User: The target is an RNA methyltransferase from Pseudomonadota, possibly just one domain: MCLGIPVQVLECGAHFARCVGRNGEVRIDLSLVGAQPVGSWLLCFLDAAREVIDAERAASINAALNALAAVQSGETDLSAFFADLDREPQLPEFLRTQTS
The starting binder is a nanobody, numbered sequentially along its chain: DVQLQESGGGSVQAGGSLTLSCTASGLTSSSNSMGWYRQAPGKERELIATILRSGRASYKDSVQGRFIITRDNTGDNTKSTVTLQMNRLKPEDTAVYYCNTMDYYYAKETWGQGTRVTVSS

Structure prediction before any mutation:
Amino acid sequence: MCLGIPVQVLECGAHFARCVGRNGEVRIDLSLVGAQPVGSWLLCFLDAAREVIDAERAASINAALNALAAVQSGETDLSAFFADLDREPQLPEFLRTQTS
Amino acid sequence: DVQLQESGGGSVQAGGSLTLSCTASGLTSSSNSMGWYRQAPGKERELIATILRSGRASYKDSVQGRFIITRDNTGDNTKSTVTLQMNRLKPEDTAVYYCNTMDYYYAKETWGQGTRVTVSS
């Protein structure tokens, strides 16, 4: 399952926006959400906008992507990522369902 | 922590020019932007110009062709200075101008204190 990538609109055309996210610049198809103001945050899959989000949600999604990267690299300090879960260290639910 | 130092601003007659400057320190990722927002009395703060570390700039339509943003990066990745050259100023450009940085890895913003620009007719 692909996680969405948060990006911010820097320039908006009729059908595409030039955006920037954690991995740099990207051109985003706006077919599903329509034209968006400069400064809007979008949740994107495969270079297409799925949803308009706010900055706080963008930060939360980026934190989840960082945790995923740590698991995929074999990071032994996974307990630091799960310390906020108020319980024994374990993988986030979305990671447990994707391991098959 | 990102810290911003702003300079420039002031009053000018319509048709005149001003230059704003902003130096950021403590930048932590390579995916970031710097730029300016402005807020006129009774209006929402609006983005007017941004520039990425690559030098790629974007402008609001109302300032396109009149404002020029440039970015000078240091040899290390933690500091950058951006400059906004504002030409052919109009009374409607009167606002407080805020330097802004966005870190796209963490989705984190830092704002400057604001610089007043007044354009008289």
How does it sit?

Model: Its CDR3 lies across target Q8, V20, W41 and a helical stretch including A58, N62 and N66. CDR2 meets strand residues L10, R18, V20 and E25, while CDR1 reaches loop residue G21. All structures and outcomes here are computed, with no experimental confirmation.

User: The first round changes the binder's S to N at position 58. What happens?

Model: S58, in CDR2, hydrogen-bonds to target R18. Predicted affinity is lower with N. That bond survives, so the contacts don't explain the drop.

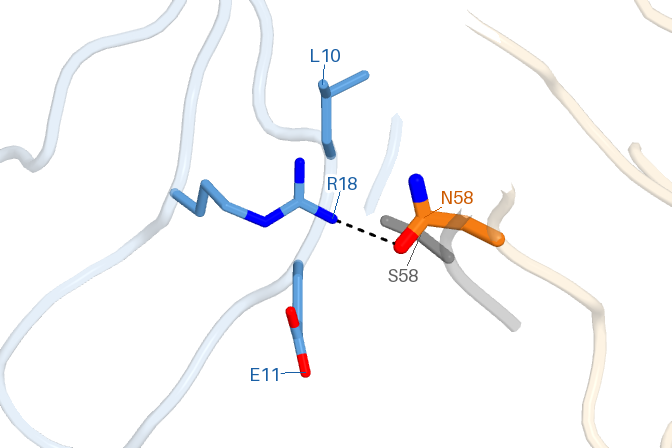
S to N at position 58 near target L10, E11 and R18, with the old side chain gray, the new orange and the target blue. In every panel, a dashed line is a polar contact in that particular model; the description keeps to bonds found in a majority of the models.

User: What about Y to R at position 104?

Model: Y104, in CDR3, nestles against target Q8, V20, G21 and W41, hydrogen-bonding to Q8 and, through its backbone, N62. The swap is expected to reduce affinity sharply. No reliable binding pose emerges, perhaps because a flexible, charged chain suits this largely nonpolar patch poorly.

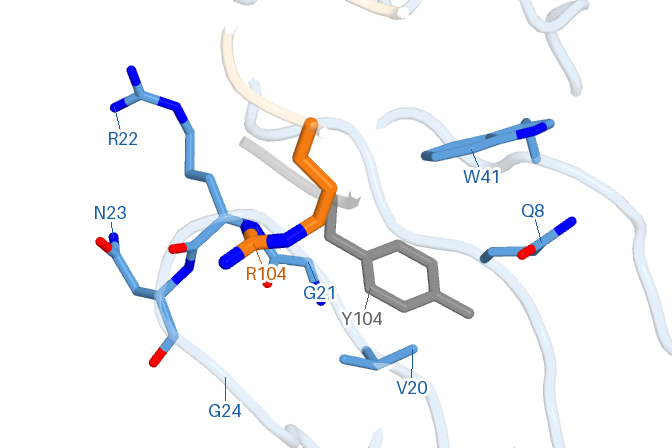
Y to R at position 104, overlaid on the parent pose near target Q8, V20 and W41.

User: And Y to L at position 104?

Model: This replaces the same ring between target V20 and W41. The predicted effect is strongly negative, leaving the pose uncertain. Hydrophobicity alone seems insufficient, as leucine lacks tyrosine's flat face and hydroxyl.

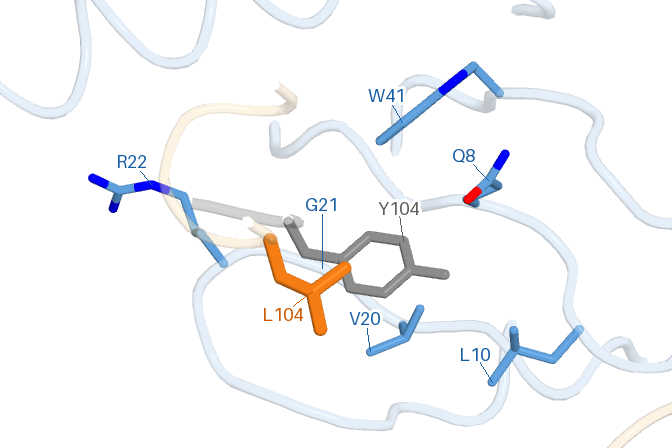
Y to L at position 104, near target Q8, V20 and W41.

User: Next, R to K at position 56 with Y to R at position 105?

Model: R56 forms a salt bridge with target E25 and lies against the like-charged R18. Y105 contacts target R22 and hydrogen-bonds to N66. The pair is computed to be highly unfavorable, with no dependable pose. R105 might repel target R22, but either swap could be responsible.

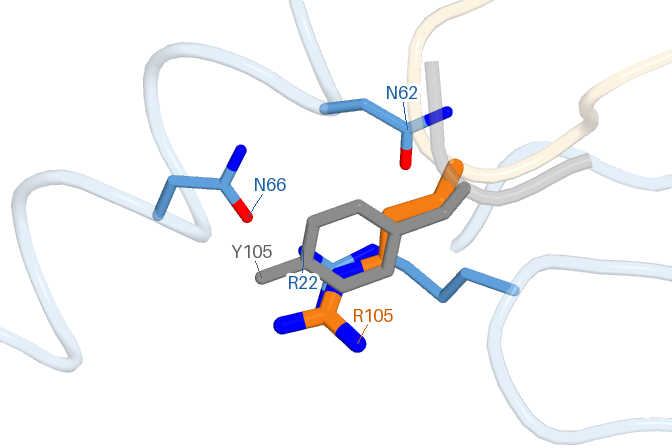
Y to R at position 105, overlaid on the parent pose near target R22, N62 and N66.

User: L to W at position 52, plus M to S at position 102?

Model: L52 rests on target L10, V20 and E25, and M102 on target W41. Predicted affinity is far lower, and the placement is unresolved. Tryptophan may crowd its site, or serine may leave W41 exposed.

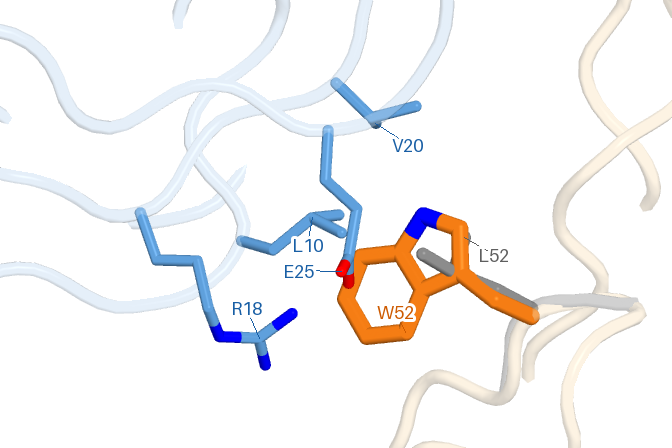
L to W at position 52, overlaid on the parent pose near target L10, V20 and E25.

User: How does Y to A at position 104 fare?

Model: It removes the side chain spanning target Q8, V20, G21 and W41. The predicted effect is very negative, without a trustworthy pose. A methyl group probably leaves that space empty.

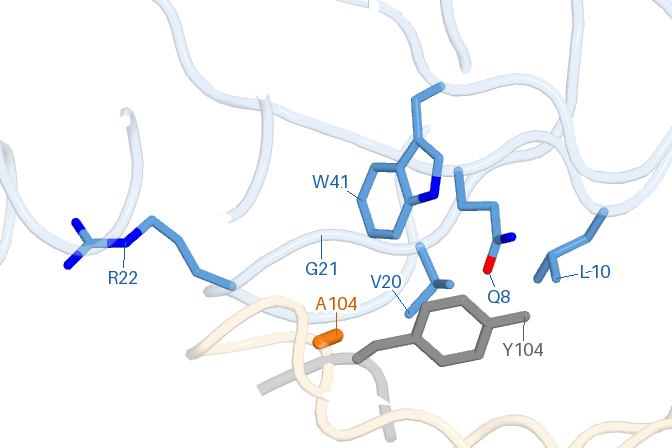
Y to A at position 104, near target Q8, V20 and W41.

User: S to Q at position 31, together with S to W at position 58?

Model: S31, in CDR1, hydrogen-bonds to the backbone of target G21, and S58 to target R18. The pair is expected to enhance affinity and becomes the parent sequence. Q31 touches target G24, W58 covers target L10, E11 and V38, and binder Y105 gains a backbone bond to target R22. Broader packing plausibly outweighs the lost serine bonds, though neither swap can be credited alone.

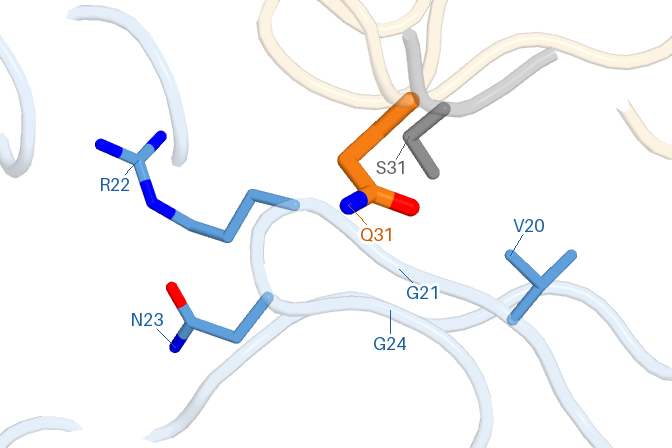
S to Q at position 31, beside target G21 and G24.

User: From there, Q to D at position 31 and W to E at position 58?

Model: Q31 meets target G24, while W58 covers target L10, E11 and V38. This is computed to be very unfavorable, and no convincing pose remains. Lost packing could contribute, as could placing an acid near target E11.

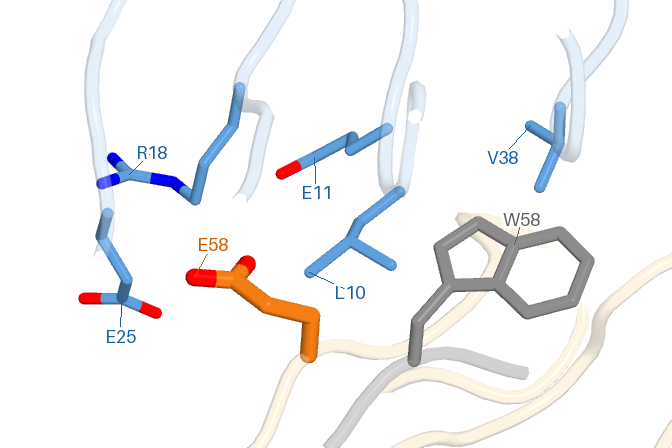
W to E at position 58, near target L10, E11 and V38.

User: S to E at position 54?

Model: S54, in CDR2, only grazes target E25. Predicted affinity is lower. E54 finds no stable partner, and binder Y105 loses its backbone bond to target R22. Repulsion from E25 is a possible cause.

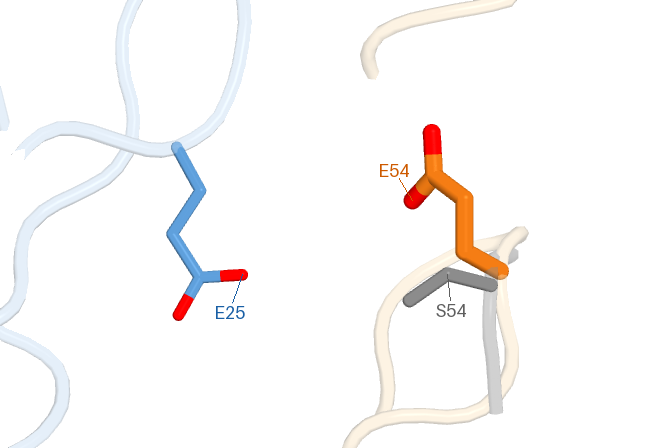
S to E at position 54, near target E25.

User: What does Y to A at position 104 do in this parent sequence?

Model: Here Y104 has its earlier contacts plus a backbone bond to target R22. The swap is expected to reduce affinity greatly, with the pose again uncertain. Q31 and W58 apparently cannot compensate for the missing ring.

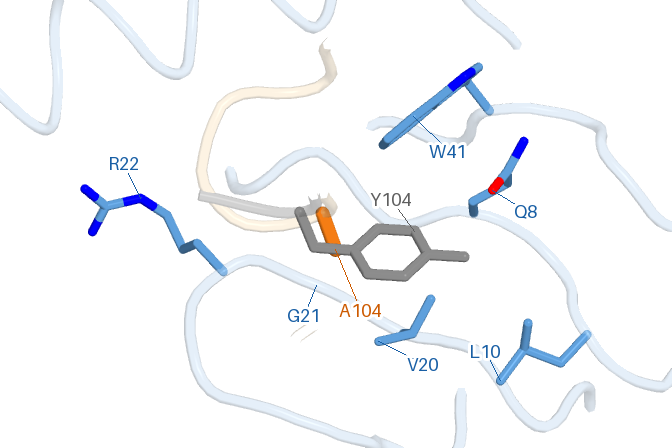
Y to A at position 104, beside target V20, R22 and W41.

User: Y to F at position 105?

Model: Y105 lies against target R22 and N66, bonding to R22 through its backbone and N66 through its side chain. The predicted effect is negative. F105 keeps the packing and gains a backbone bond to target N62, but loses both earlier bonds. The hydroxyl likely matters.

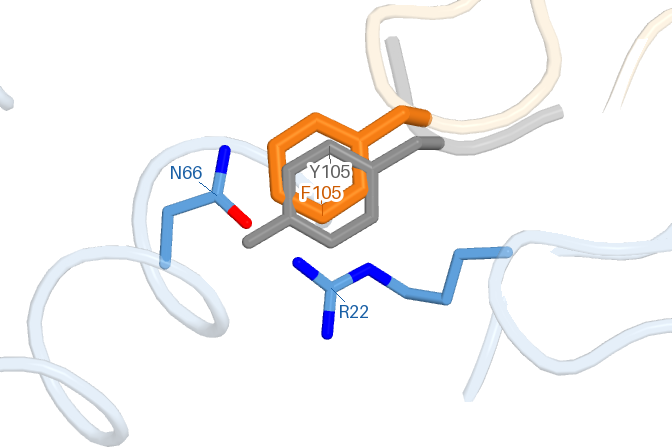
Y to F at position 105, near target R22 and N66.

User: Y to W at position 105, with A to L at position 107?

Model: Y105 sits between target R22 and N66, and A107 touches target W41, A58 and A59. Predicted affinity is much lower, with no credible placement. Either new side chain may be the wrong shape for its site.

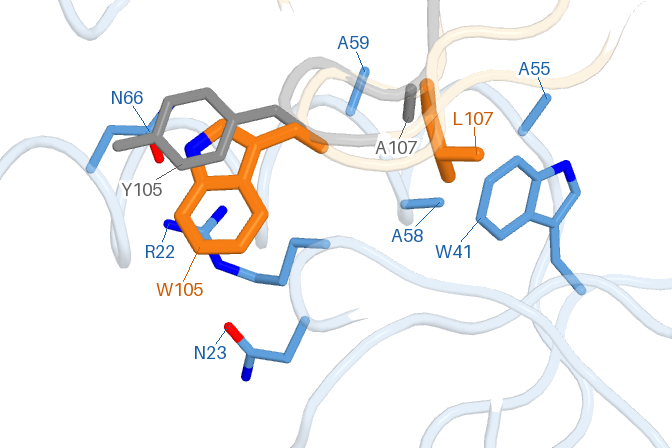
Y to W at position 105 and A to L at position 107, overlaid on the parent pose near target R22, W41 and N66.

User: Y to K at position 104 and Y to H at position 106?

Model: Y104 fills the patch at target V20 and W41, whereas Y106 merely brushes target A59, N62 and N66. The combination is computed to be severely unfavorable, and its pose is unclear. Earlier rounds suggest losing Y104 would suffice, so H106 cannot be judged.

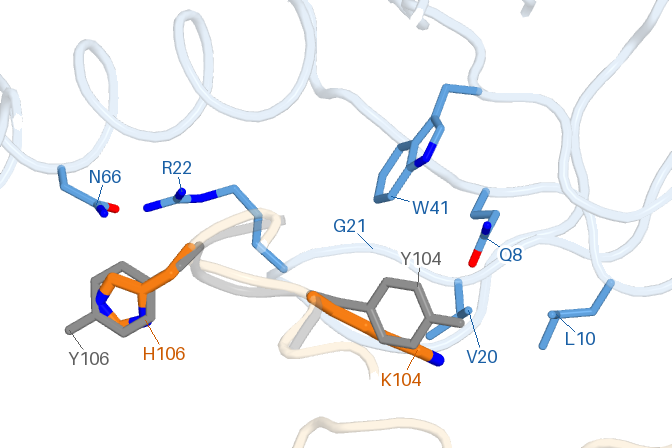
Y to K at position 104 and Y to H at position 106, overlaid on the parent pose near target V20, W41 and N66.

User: A to I at position 107?

Model: A107 contacts target W41, A58 and A59. The predicted effect is positive, and this becomes the parent sequence. I107 keeps those contacts and reaches target N62, while binder Y105 shifts its backbone bond from target R22 to N62. A branched hydrophobic side chain probably fills the space beside the helix more fully.

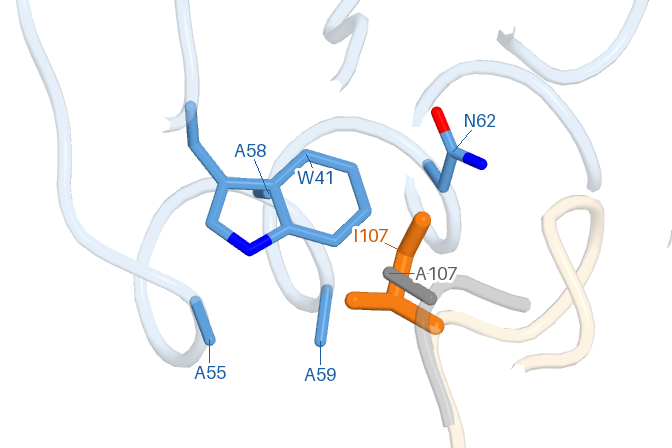
A to I at position 107, near target W41, A58, A59 and N62.

User: Q to D at position 31, with W to S at position 58?

Model: Q31 now lies along target R22, N23 and G24, and W58 touches target L10 and hydrogen-bonds to E11. These swaps are expected to reduce affinity. D31 hardly reaches target G24, S58 contacts target L10 and bonds to its backbone, and binder Y104 loses its bond to target N62. Binder L47 and I107 pick up target V38 and P6 respectively, apparently too little to offset the lost coverage.

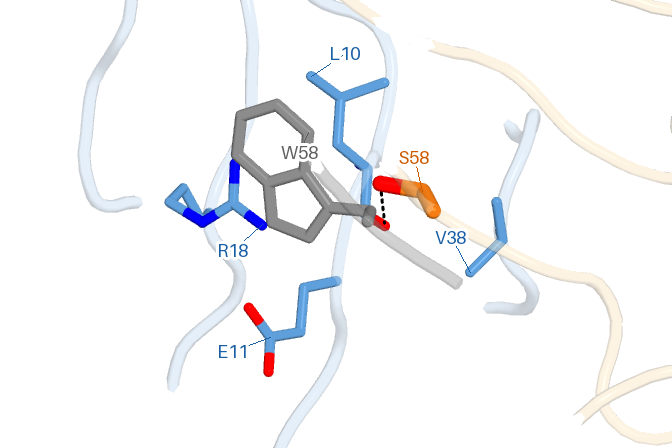
W to S at position 58, near target L10, E11 and V38.

User: I to V at position 107?

Model: I107 sits against target W41, A58, A59 and N62. Predicted affinity is essentially unchanged, so the parent sequence keeps isoleucine. V107 retains those contacts and adds target A55, while binder W58 gains a bond to the backbone of target L10. Either beta-branched residue seems to fit.

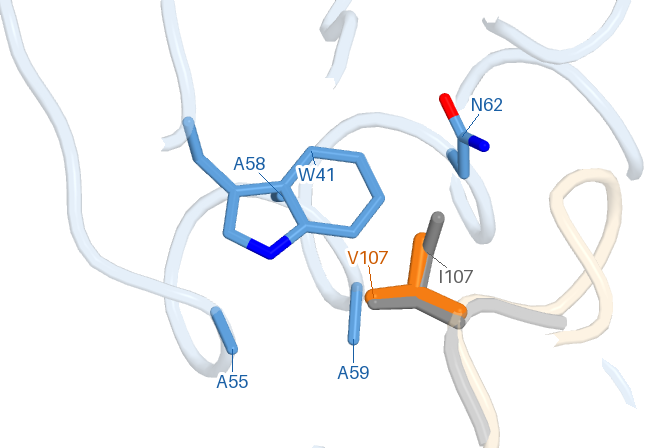
I to V at position 107, near target W41, A55, A58 and N62.

User: Y to L at position 104, now alongside I107?

Model: Y104 still bonds to target Q8 and covers V20, G21 and W41. The swap is computed to be strongly unfavorable, yielding no reliable pose. Extra packing nearby does not appear to replace tyrosine.

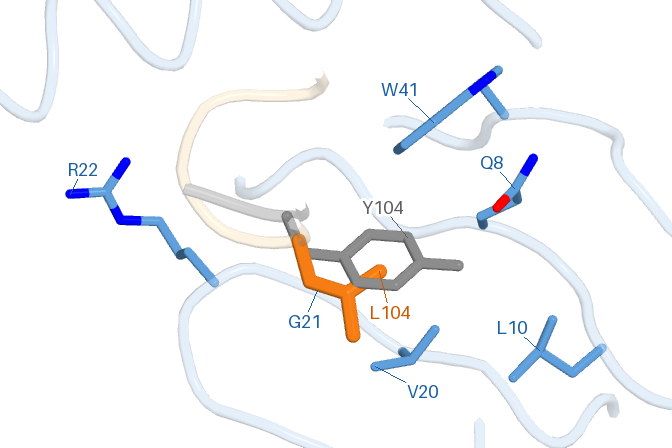
Y to L at position 104, overlaid on the parent pose near target Q8, V20 and W41.

User: Y to N at position 105 and Y to Q at position 106?

Model: Y105 contacts target R22 and bonds to N62 and N66, while Y106 skims target A59 and N66. Predicted affinity is lower. N105 makes backbone bonds to target N62 and N66, Q106 stays peripheral, and binder Q31 loses target R22. Losing the ring against R22 may contribute, though the swaps aren't separated.

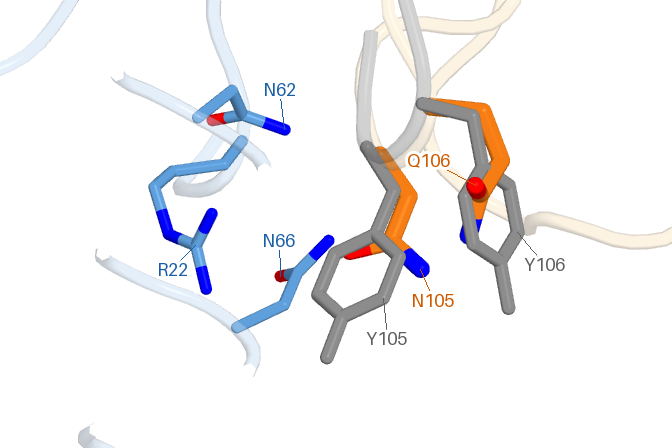
Y to N at position 105 and Y to Q at position 106, near target R22, N62 and N66.

User: L to N at position 52?

Model: L52 leans on target L10, V20 and E25. The predicted effect is heavily negative, and the pose is undetermined. Asparagine is similar in size, so its polarity probably suits L10 and V20 badly.

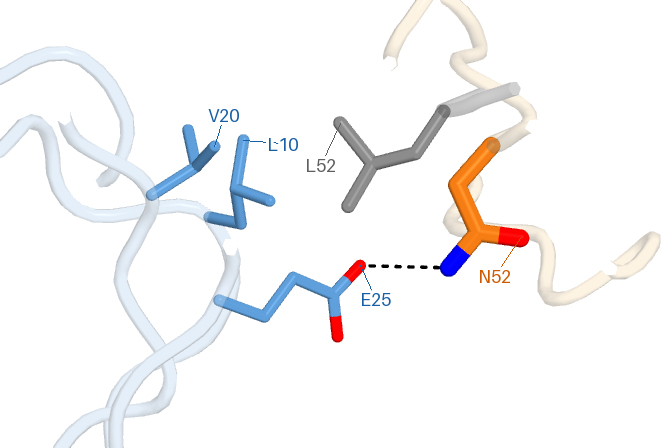
L to N at position 52, overlaid on the parent pose near target L10, V20 and E25.

User: Which design is best overall?

Model: The one carrying Q31, W58 and I107: DVQLQESGGGSVQAGGSLTLSCTASGLTSSQNSMGWYRQAPGKERELIATILRSGRAWYKDSVQGRFIITRDNTGDNTKSTVTLQMNRLKPEDTAVYYCNTMDYYYIKETWGQGTRVTVSS
Its predicted affinity is much higher than the starting design's, with moderate confidence in the modelled interface.

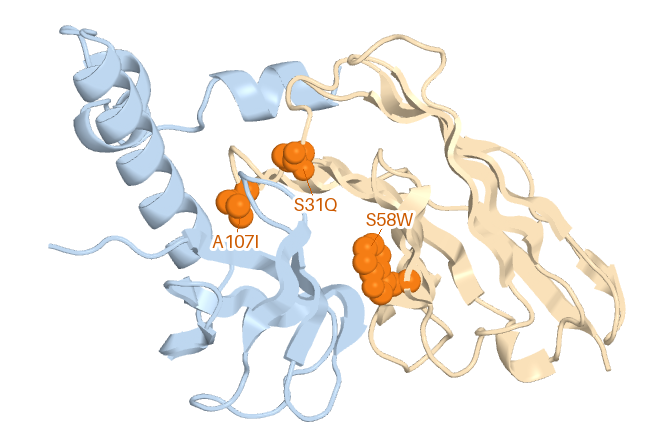
The final complex, with the target pale blue, the binder pale orange and changed side chains as orange spheres.

User: What does this target want from a binder?

Model: The predictions favor tyrosine at binder position 104, covering target V20 and W41 and bonding to Q8, and leucine at 52 against target L10 and V20. They prefer tyrosine at 105, probably for both ring and hydroxyl, and isoleucine or valine at 107 beside the helix. Q31 and W58 are favored as a pair, extending coverage to the target's G24 loop and L10. Binder R56 pairs with target E25 and M102 contacts target W41, though neither is changed alone.

The predictions argue against replacing Y104, putting a polar residue at 52, or adding acidic side chains near target E25 and possibly E11.